Researcher: How does an antibody grip a surface where acidic side chains lie among prolines, hydrophobic residues and a few positive charges? That is the problem at this site on a Listeria 3D domain-containing protein.

The target: MQVNTEKINKTRDIKKSENSAENDWQTGEFTAYYPANNALQGGTVTAKGDNLCDSLYYHGYQIVAAPPEIPFDTILEIEVDGQVIKAIVRDRGGAIKGNKFDIAMSNKANAYEFGRKNGRWRIVE

The starting Fv: VH: QVQLQQSGTELMRPGASVKISCKAFGYIFTRRSINWMKQRPGQGLDWIGYIIPKYGYATNNRKFKGKATLTVDRSSSTAYMELSSLTSEDSAVYYCARLKLLVRYFDYWGQGTLVTVSA VL: DIVLTQSPTYLAVSLGQRATISCRASESVSEGDYHWMHWYQQKPGQPPKLLIYRASNLASGIPARFSGSGSRTDFTLTINPVETDDVATYYCQQGYTNPLTFGSGTKLEIK

Structure prediction before any mutation:
Amino acid sequence: MQVNTEKINKTRDIKKSENSAENDWQTGEFTAYYPANNALQGGTVTAKGDNLCDSLYYHGYQIVAAPPEIPFDTILEIEVDGQVIKAIVRDRGGAIKGNKFDIAMSNKANAYEFGRKNGRWRIVE
Amino acid sequence: QVQLQQSGTELMRPGASVKISCKAFGYIFTRRSINWMKQRPGQGLDWIGYIIPKYGYATNNRKFKGKATLTVDRSSSTAYMELSSLTSEDSAVYYCARLKLLVRYFDYWGQGTLVTVSA
Amino acid sequence: DIVLTQSPTYLAVSLGQRATISCRASESVSEGDYHWMHWYQQKPGQPPKLLIYRASNLASGIPARFSGSGSRTDFTLTINPVETDDVATYYCQQGYTNPLTFGSGTKLEIK
Repeated sequence: MQVNTEKINKTRDIKKSENSAENDWQTGEFTAYYPANNALQGGTVTAKGDNLCDSLYYHGYQIVAAPPEIPFDTILEIEVDGQVIKAIVRDRGGAIKGNKFDIAMSNKANAYEFGRKNGRWRIVE
Repeated sequence: QVQLQQSGTELMRPGASVKISCKAFGYIFTRRSINWMKQRPGQGLDWIGYIIPKYGYATNNRKFKGKATLTVDRSSSTAYMELSSLTSEDSAVYYCARLKLLVRYFDYWGQGTLVTVSA
Repeated sequence: DIVLTQSPTYLAVSLGQRATISCRASESVSEGDYHWMHWYQQKPGQPPKLLIYRASNLASGIPARFSGSGSRTDFTLTINPVETDDVATYYCQQGYTNPLTFGSGTKLEIK
């Protein structure tokens, strides 16, 4: 029975993130998604109403989906493959939980090339 | 001990501009945003926007676009807000405050700067 | 923008009694168990002081007679028992999405 362990770990993770979010990188898993108008991909509009066909960016920050314990409009730095992305939380996903994030990309080819990667993240705002 | 210290009272005429300072103490200035709030007498608080000192990037509430300009001087750990084209509607107490990341409440506030705009 | 409506605007309470202040959001500020609603106390000539964060968590140094509850769109701040030091204006604030917004305020007085 792992339900209580998962909830306890999730609660500890959010409290830990609150205390260390001021300056510390945390490990995470990153995938990519793209705007697609089909039932499997959920369409072109983010949870906050952004049209990804118009732009992958909101106020100059790249749009990402983040777990529900991270509020919308949070500014993140994401480090993967030796590059740092300035990101903003505008979206959610059913599989985007814990330390998992989904990065908005322009098309299927770019999203598939990105794949699934380990990296680091921290909150800036 | 974290502290935000704001500049003093400003008595201004319509059409002028004013620049308010907010000096940070007791923490690493570049690691936290500085937010600004407006409070008119006997009224609630309006969020003006924030600036991320590490980047020098500001995001304003659209309500204040063109009115408020947010900047920082990293070497002096000081944030600034400039209010342009002042009118009587700009008469208020202005606060700077530090956002508690993730939870998104304001954990430390400046003492406030009164701006009075009168002909 | 998420509009926060507080009620009542003015509240007069006898010493030792319970004060209850409501904050209603125009849209949910919650996801699951995470509630981004906060409460502040403001006395004249002072900046706001945090009382409660994420609906029900007591901020450091705040007396236990302050408590909060609620979820999604409906939140409550309770002061029990009310003391003379509690004369102030109380504000809710949502941290869920930009622009960050504050409630209209509730002024507490001792009758």

Modeller: All structures and binding outcomes here are predicted rather than measured. Numbering is sequential along each chain, and residues not marked heavy or light belong to the target. Each candidate is built on and compared with the incumbent, the best design so far.

Researcher: What does heavy N35->P / heavy L102->I / light E31->L do?

Modeller: It is expected to reduce affinity sharply. Initially, heavy L102 in CDR-H3 rests against I70 and I123, light E31 in CDR-L1 forms a salt bridge with R92, and heavy N35 grazes E125. No reliable complex emerges, so the lost charge and backbone strain from proline are only possible causes.

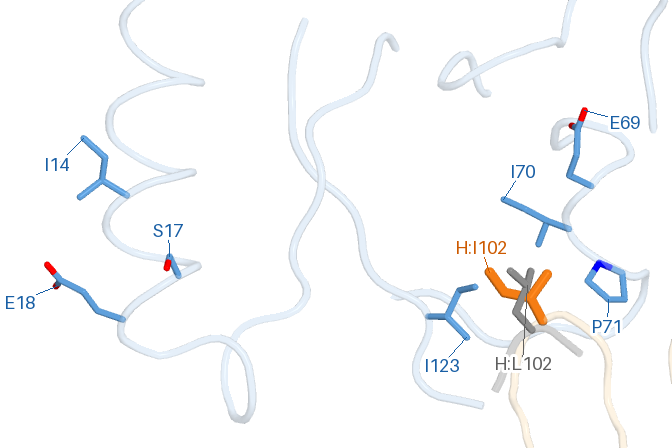
Heavy L102->I near I70 and I123, with the old side chain gray, the new one orange and target residues blue. Only one of the repeated predictions is pictured each time, with dashes for its possible hydrogen bonds; a bond that most other predictions lack is treated as absent in the text.

Researcher: And heavy I52->L / light G95->Y / light Y96->W?

Modeller: Predicted affinity falls steeply. Heavy I52 lies against I75 and E125, while light Y96 in CDR-L3 holds F72 through packing and a backbone hydrogen bond. Light G95 skims P71 and may lack room for a ring, but the candidate's placement is uncertain.

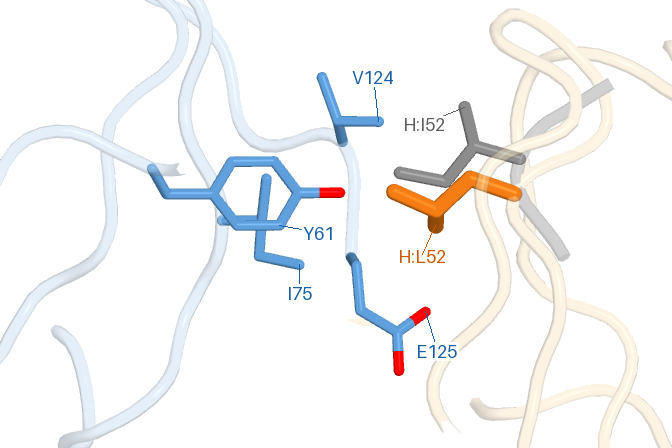
Heavy I52->L near I75 and E125.

Researcher: What about heavy L101->K / heavy L102->G / light E31->D?

Modeller: This is expected to enhance affinity, and all three edits enter the incumbent. Heavy L101 lies against I123 and E125; lysine contacts I123 and V124 and hydrogen-bonds to the I123 backbone. Heavy G102 gives up most of leucine's packing, while light D31 keeps the R92 bridge. Lysine's greasy stem and polar tip plausibly suit this spot, though its contribution is not isolated.

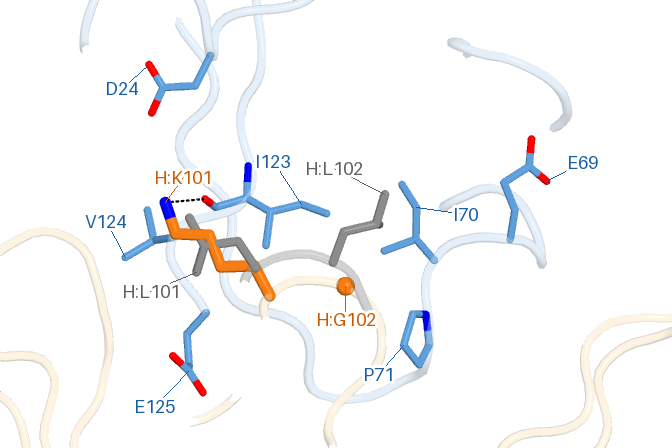
Heavy L101->K / heavy L102->G near D24, P71 and I123.

Researcher: How does heavy I52->H / heavy Y55->T / light D31->Y fare?

Modeller: It is expected to reduce affinity greatly, and its binding geometry is unresolved. Heavy Y55 in CDR-H2 contacts Y61, K86 and V124 and hydrogen-bonds to E77. Threonine is probably too short for that, and tyrosine cannot replace the charge of light D31.

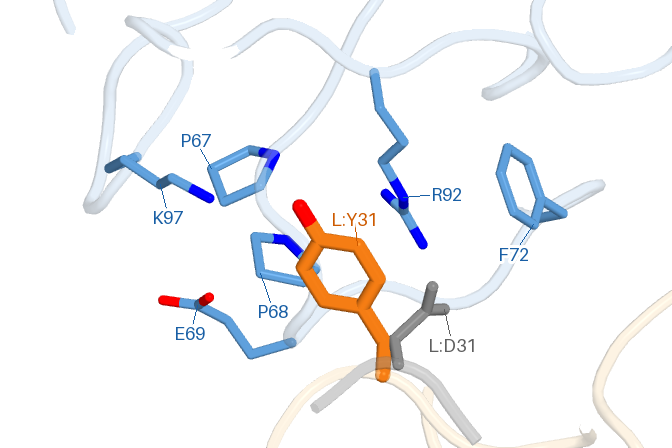
Light D31->Y near P68 and R92, overlaid on the incumbent's pose.

Researcher: And heavy R31->K / heavy Y55->M / light Y34->R?

Modeller: A large loss of affinity is predicted. Light R34 keeps tyrosine's contacts with P68 and E69 and adds a salt bridge to E69, while heavy K31 settles against A21. Heavy M55, however, loses Y61 and the E77 hydrogen bond, which may outweigh those gains.

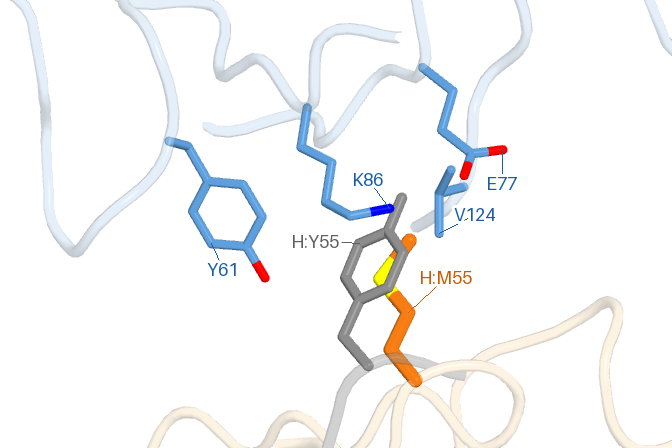
Heavy Y55->M among Y61, E77, K86 and V124.

Researcher: What follows from heavy I28->T / heavy Y57->M / light G32->A?

Modeller: These edits are expected to enhance affinity, and all are carried forward. Heavy Y57 touches Y61, whereas flexible methionine reaches both G60 and Y61. Light A32 gains a contact with P68, and heavy position 28 has no stable partner either way. Elsewhere, heavy R104 gains a hydrogen bond to the D73 backbone, while heavy I52 loses I75 and V124. The new nonpolar contacts may help, but no single edit can be credited.

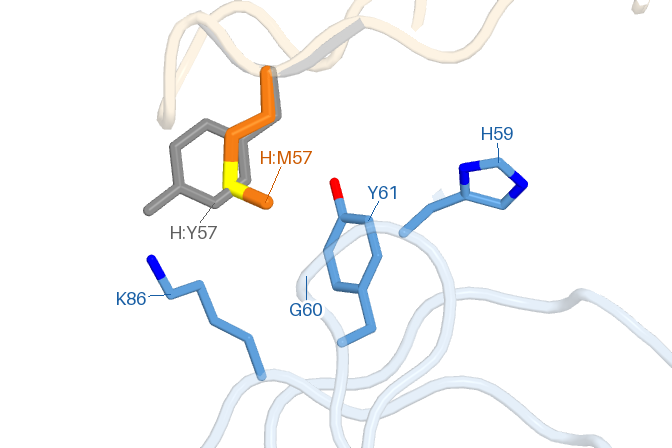
Heavy Y57->M beside G60 and Y61.

Researcher: What about heavy Y50->F / light G95->L / light Y96->N?

Modeller: Computed affinity drops sharply, with no dependable structure. Heavy Y50 only brushes Y61 and I75, so crowding at light position 95 or losing the ring against F72 seems a likelier cause.

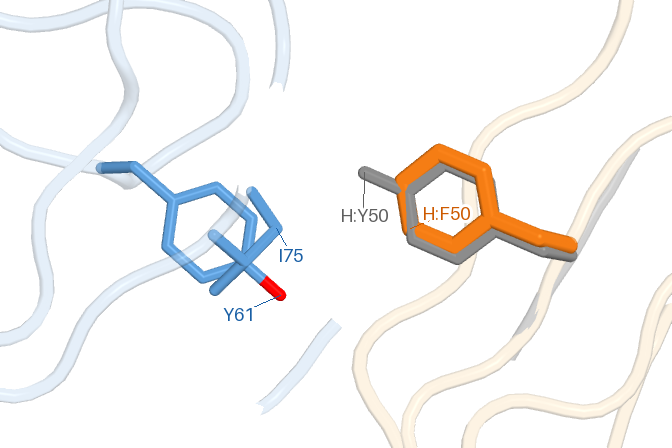
Heavy Y50->F near Y61 and I75, overlaid on the incumbent's pose.

Researcher: And heavy R32->Y / heavy Y55->R / light Y96->S?

Modeller: That is expected to reduce affinity markedly. Heavy R55 loses the E77 hydrogen bond and brings positive charge beside K86, probably a repulsive pairing. Light S96 loses the backbone bond and most packing with F72. Heavy R32 has little contact to give up.

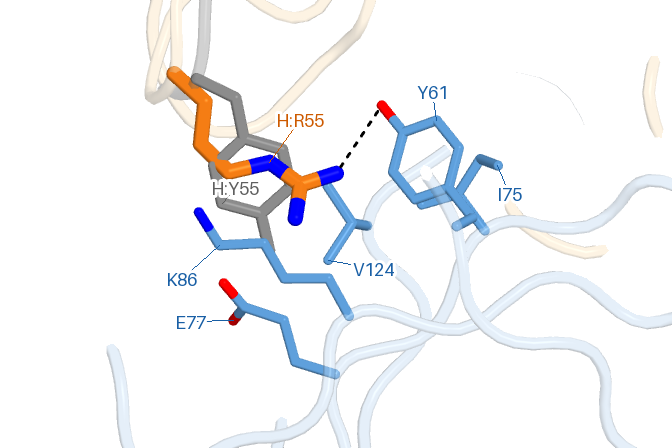
Heavy Y55->R near E77 and K86.

Researcher: How about heavy T28->W / heavy Y55->E / heavy R104->Y?

Modeller: Much weaker binding is predicted, without a trustworthy pose. In the incumbent, heavy R104 lies along P71 and D73, bonds to the D73 backbone and pairs with E125. Tyrosine cannot supply that charge, and heavy E55 might repel E77.

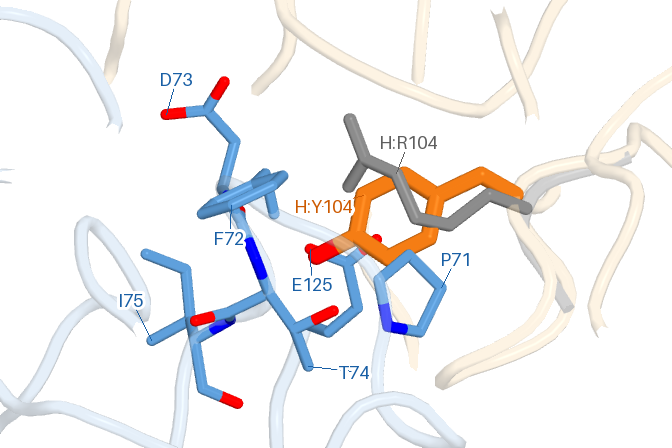
Heavy R104->Y near P71, D73 and E125, overlaid on the incumbent's pose.

Researcher: What does heavy M57->Q / light D31->V / light N98->S do?

Modeller: It is expected to reduce affinity substantially. Heavy Q57 keeps Y61 but loses G60, and light V31 keeps P68 but loses the R92 bridge. Light S98 preserves asparagine's contacts with D73, so suspicion falls on the other two edits.

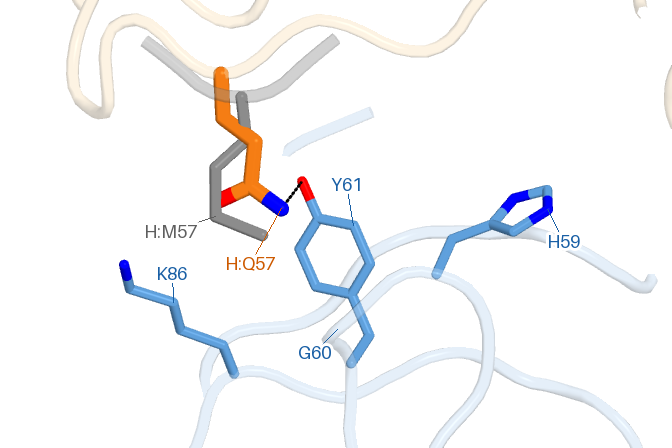
Heavy M57->Q beside G60 and Y61.

Researcher: And heavy Y55->V / heavy R104->H / light Y96->W?

Modeller: Modelled affinity is far lower, and the new contacts cannot be assigned. Valine lacks the hydroxyl for bonding to E77, and short, mostly neutral histidine is unlikely to maintain the E125 bridge. Tryptophan may also fit poorly against F72.

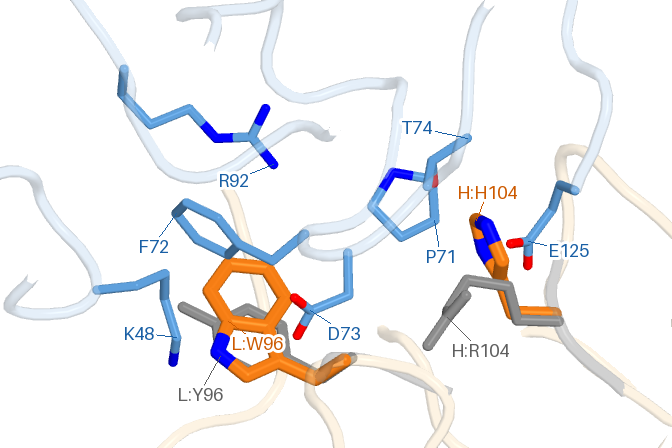
Heavy R104->H / light Y96->W near F72, D73 and E125, overlaid on the incumbent's pose.

Researcher: What about heavy I52->V / light Y34->V / light Y96->L?

Modeller: Together they are expected to reduce affinity steeply. Heavy V52 no longer rests on E125, and light V34 keeps E69 but loses P68. Light L96 retains both interactions with F72. All three side chains shrink, which suggests a looser fit.

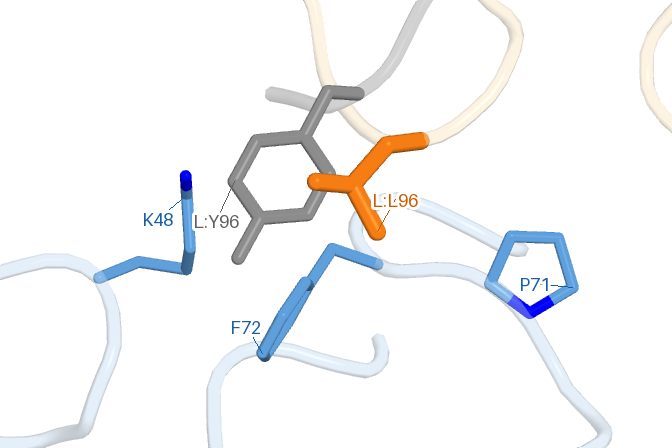
Light Y96->L near K48, P71 and F72.

Researcher: How does heavy R104->L / light W36->Y / light N98->D compare?

Modeller: Predicted affinity is far below the incumbent's, with no settled binding mode. Leucine cannot reproduce arginine's polar bonds, and tyrosine may cover E69 and P71 less well than light W36. Light D98 would also put an acid beside D73.

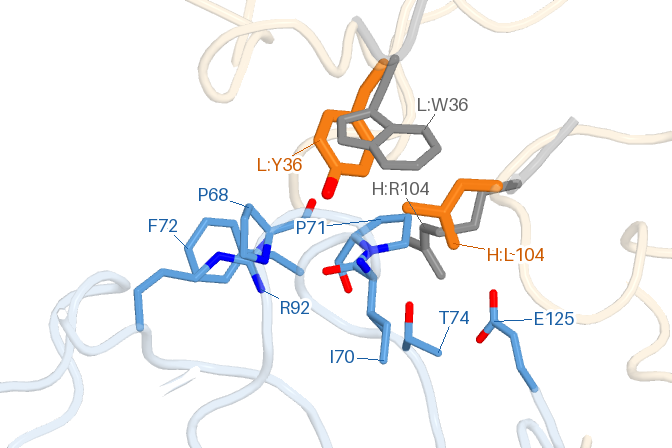
Heavy R104->L / light W36->Y near P71 and E125, overlaid on the incumbent's pose.

Researcher: And heavy Y50->E / light D31->N / light Y96->M?

Modeller: This is expected to reduce affinity, though less drastically. Heavy E50 replaces a lightly engaged ring with negative charge near E125, and neutral light N31 loses the R92 bridge. Light M96 preserves the F72 interactions, so electrostatics is the likelier explanation.

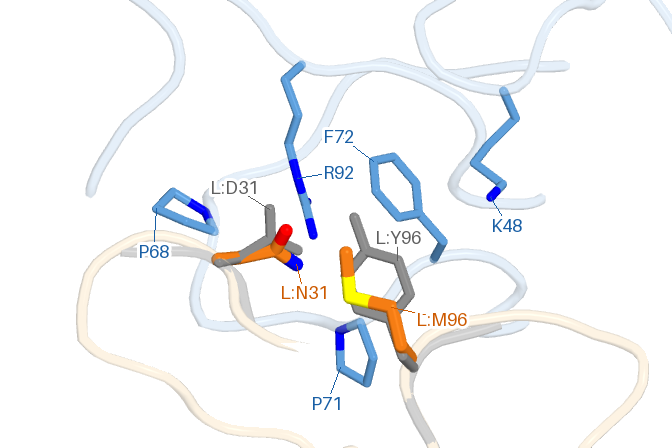
Light D31->N / light Y96->M near P68, F72 and R92.

Researcher: What happens with heavy Y50->V / heavy K101->M / light Y34->H?

Modeller: Lower affinity is predicted. In the incumbent, heavy K101 pairs with D24 and bonds to the I123 backbone. Methionine still lies against I123 but loses both polar interactions, suggesting that lysine's charged tip matters. Light H34 retains P68 and E69, and heavy position 50 stays marginal.

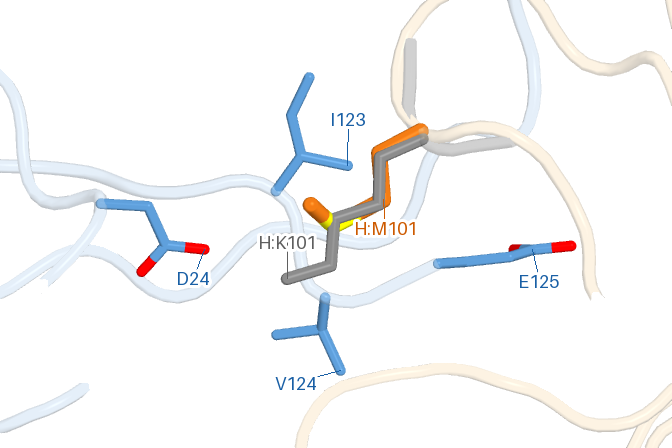
Heavy K101->M near D24, I123 and E125.

Researcher: And heavy Y55->R / light Y34->T / light W36->V?

Modeller: It is expected to reduce affinity severely. The edits remove aromatic cover from Y61 and E77 and from P68, E69 and P71, and arginine could again repel K86. Without a credible complex, these explanations remain tentative.

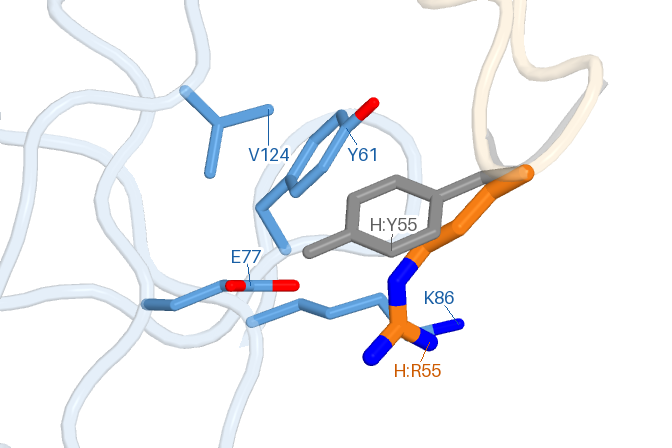
Heavy Y55->R near Y61, E77 and K86, overlaid on the incumbent's pose.

Researcher: Which design comes out best?

Modeller: The one carrying heavy I28->T / heavy Y57->M / heavy L101->K / heavy L102->G / light E31->D / light G32->A. This combination is expected to enhance affinity greatly over the start, and its interface is confidently modelled.

Its sequence: VH: QVQLQQSGTELMRPGASVKISCKAFGYTFTRRSINWMKQRPGQGLDWIGYIIPKYGMATNNRKFKGKATLTVDRSSSTAYMELSSLTSEDSAVYYCARLKKGVRYFDYWGQGTLVTVSA VL: DIVLTQSPTYLAVSLGQRATISCRASESVSDADYHWMHWYQQKPGQPPKLLIYRASNLASGIPARFSGSGSRTDFTLTINPVETDDVATYYCQQGYTNPLTFGSGTKLEIK

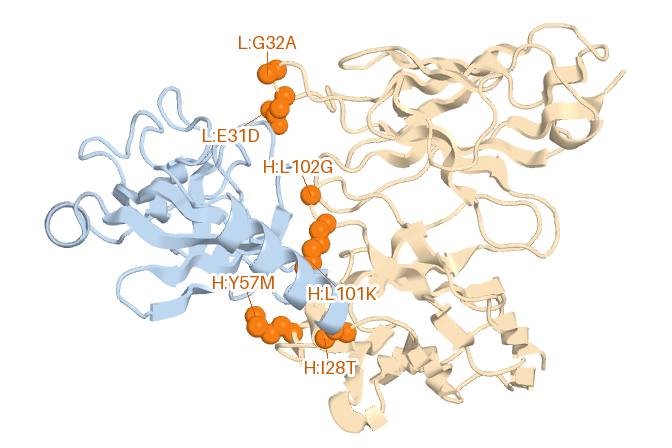
The final complex, with the target pale blue, the binder pale orange and side chains that differ from the start as orange spheres.

Researcher: So what does this target want from a binder?

Modeller: The predictions favor matched charges: lysine at heavy 101 for D24, arginine at heavy 104 for E125, and an acid at light 31 for R92. They favor a hydrogen-bonding ring at heavy 55, and aromatic light Y34 and W36 over P68, E69 and P71. Light Y96, T97 and N98 supply packing and hydrogen bonds along F72 and D73, with nonpolar heavy M57 and light A32 adding contact.

They disfavor shrinking those aromatics, adding bulk at light 95, removing the paired charges, or placing like charges beside K86 or E125. Because every candidate combines edits, each preference for a single position is an inference.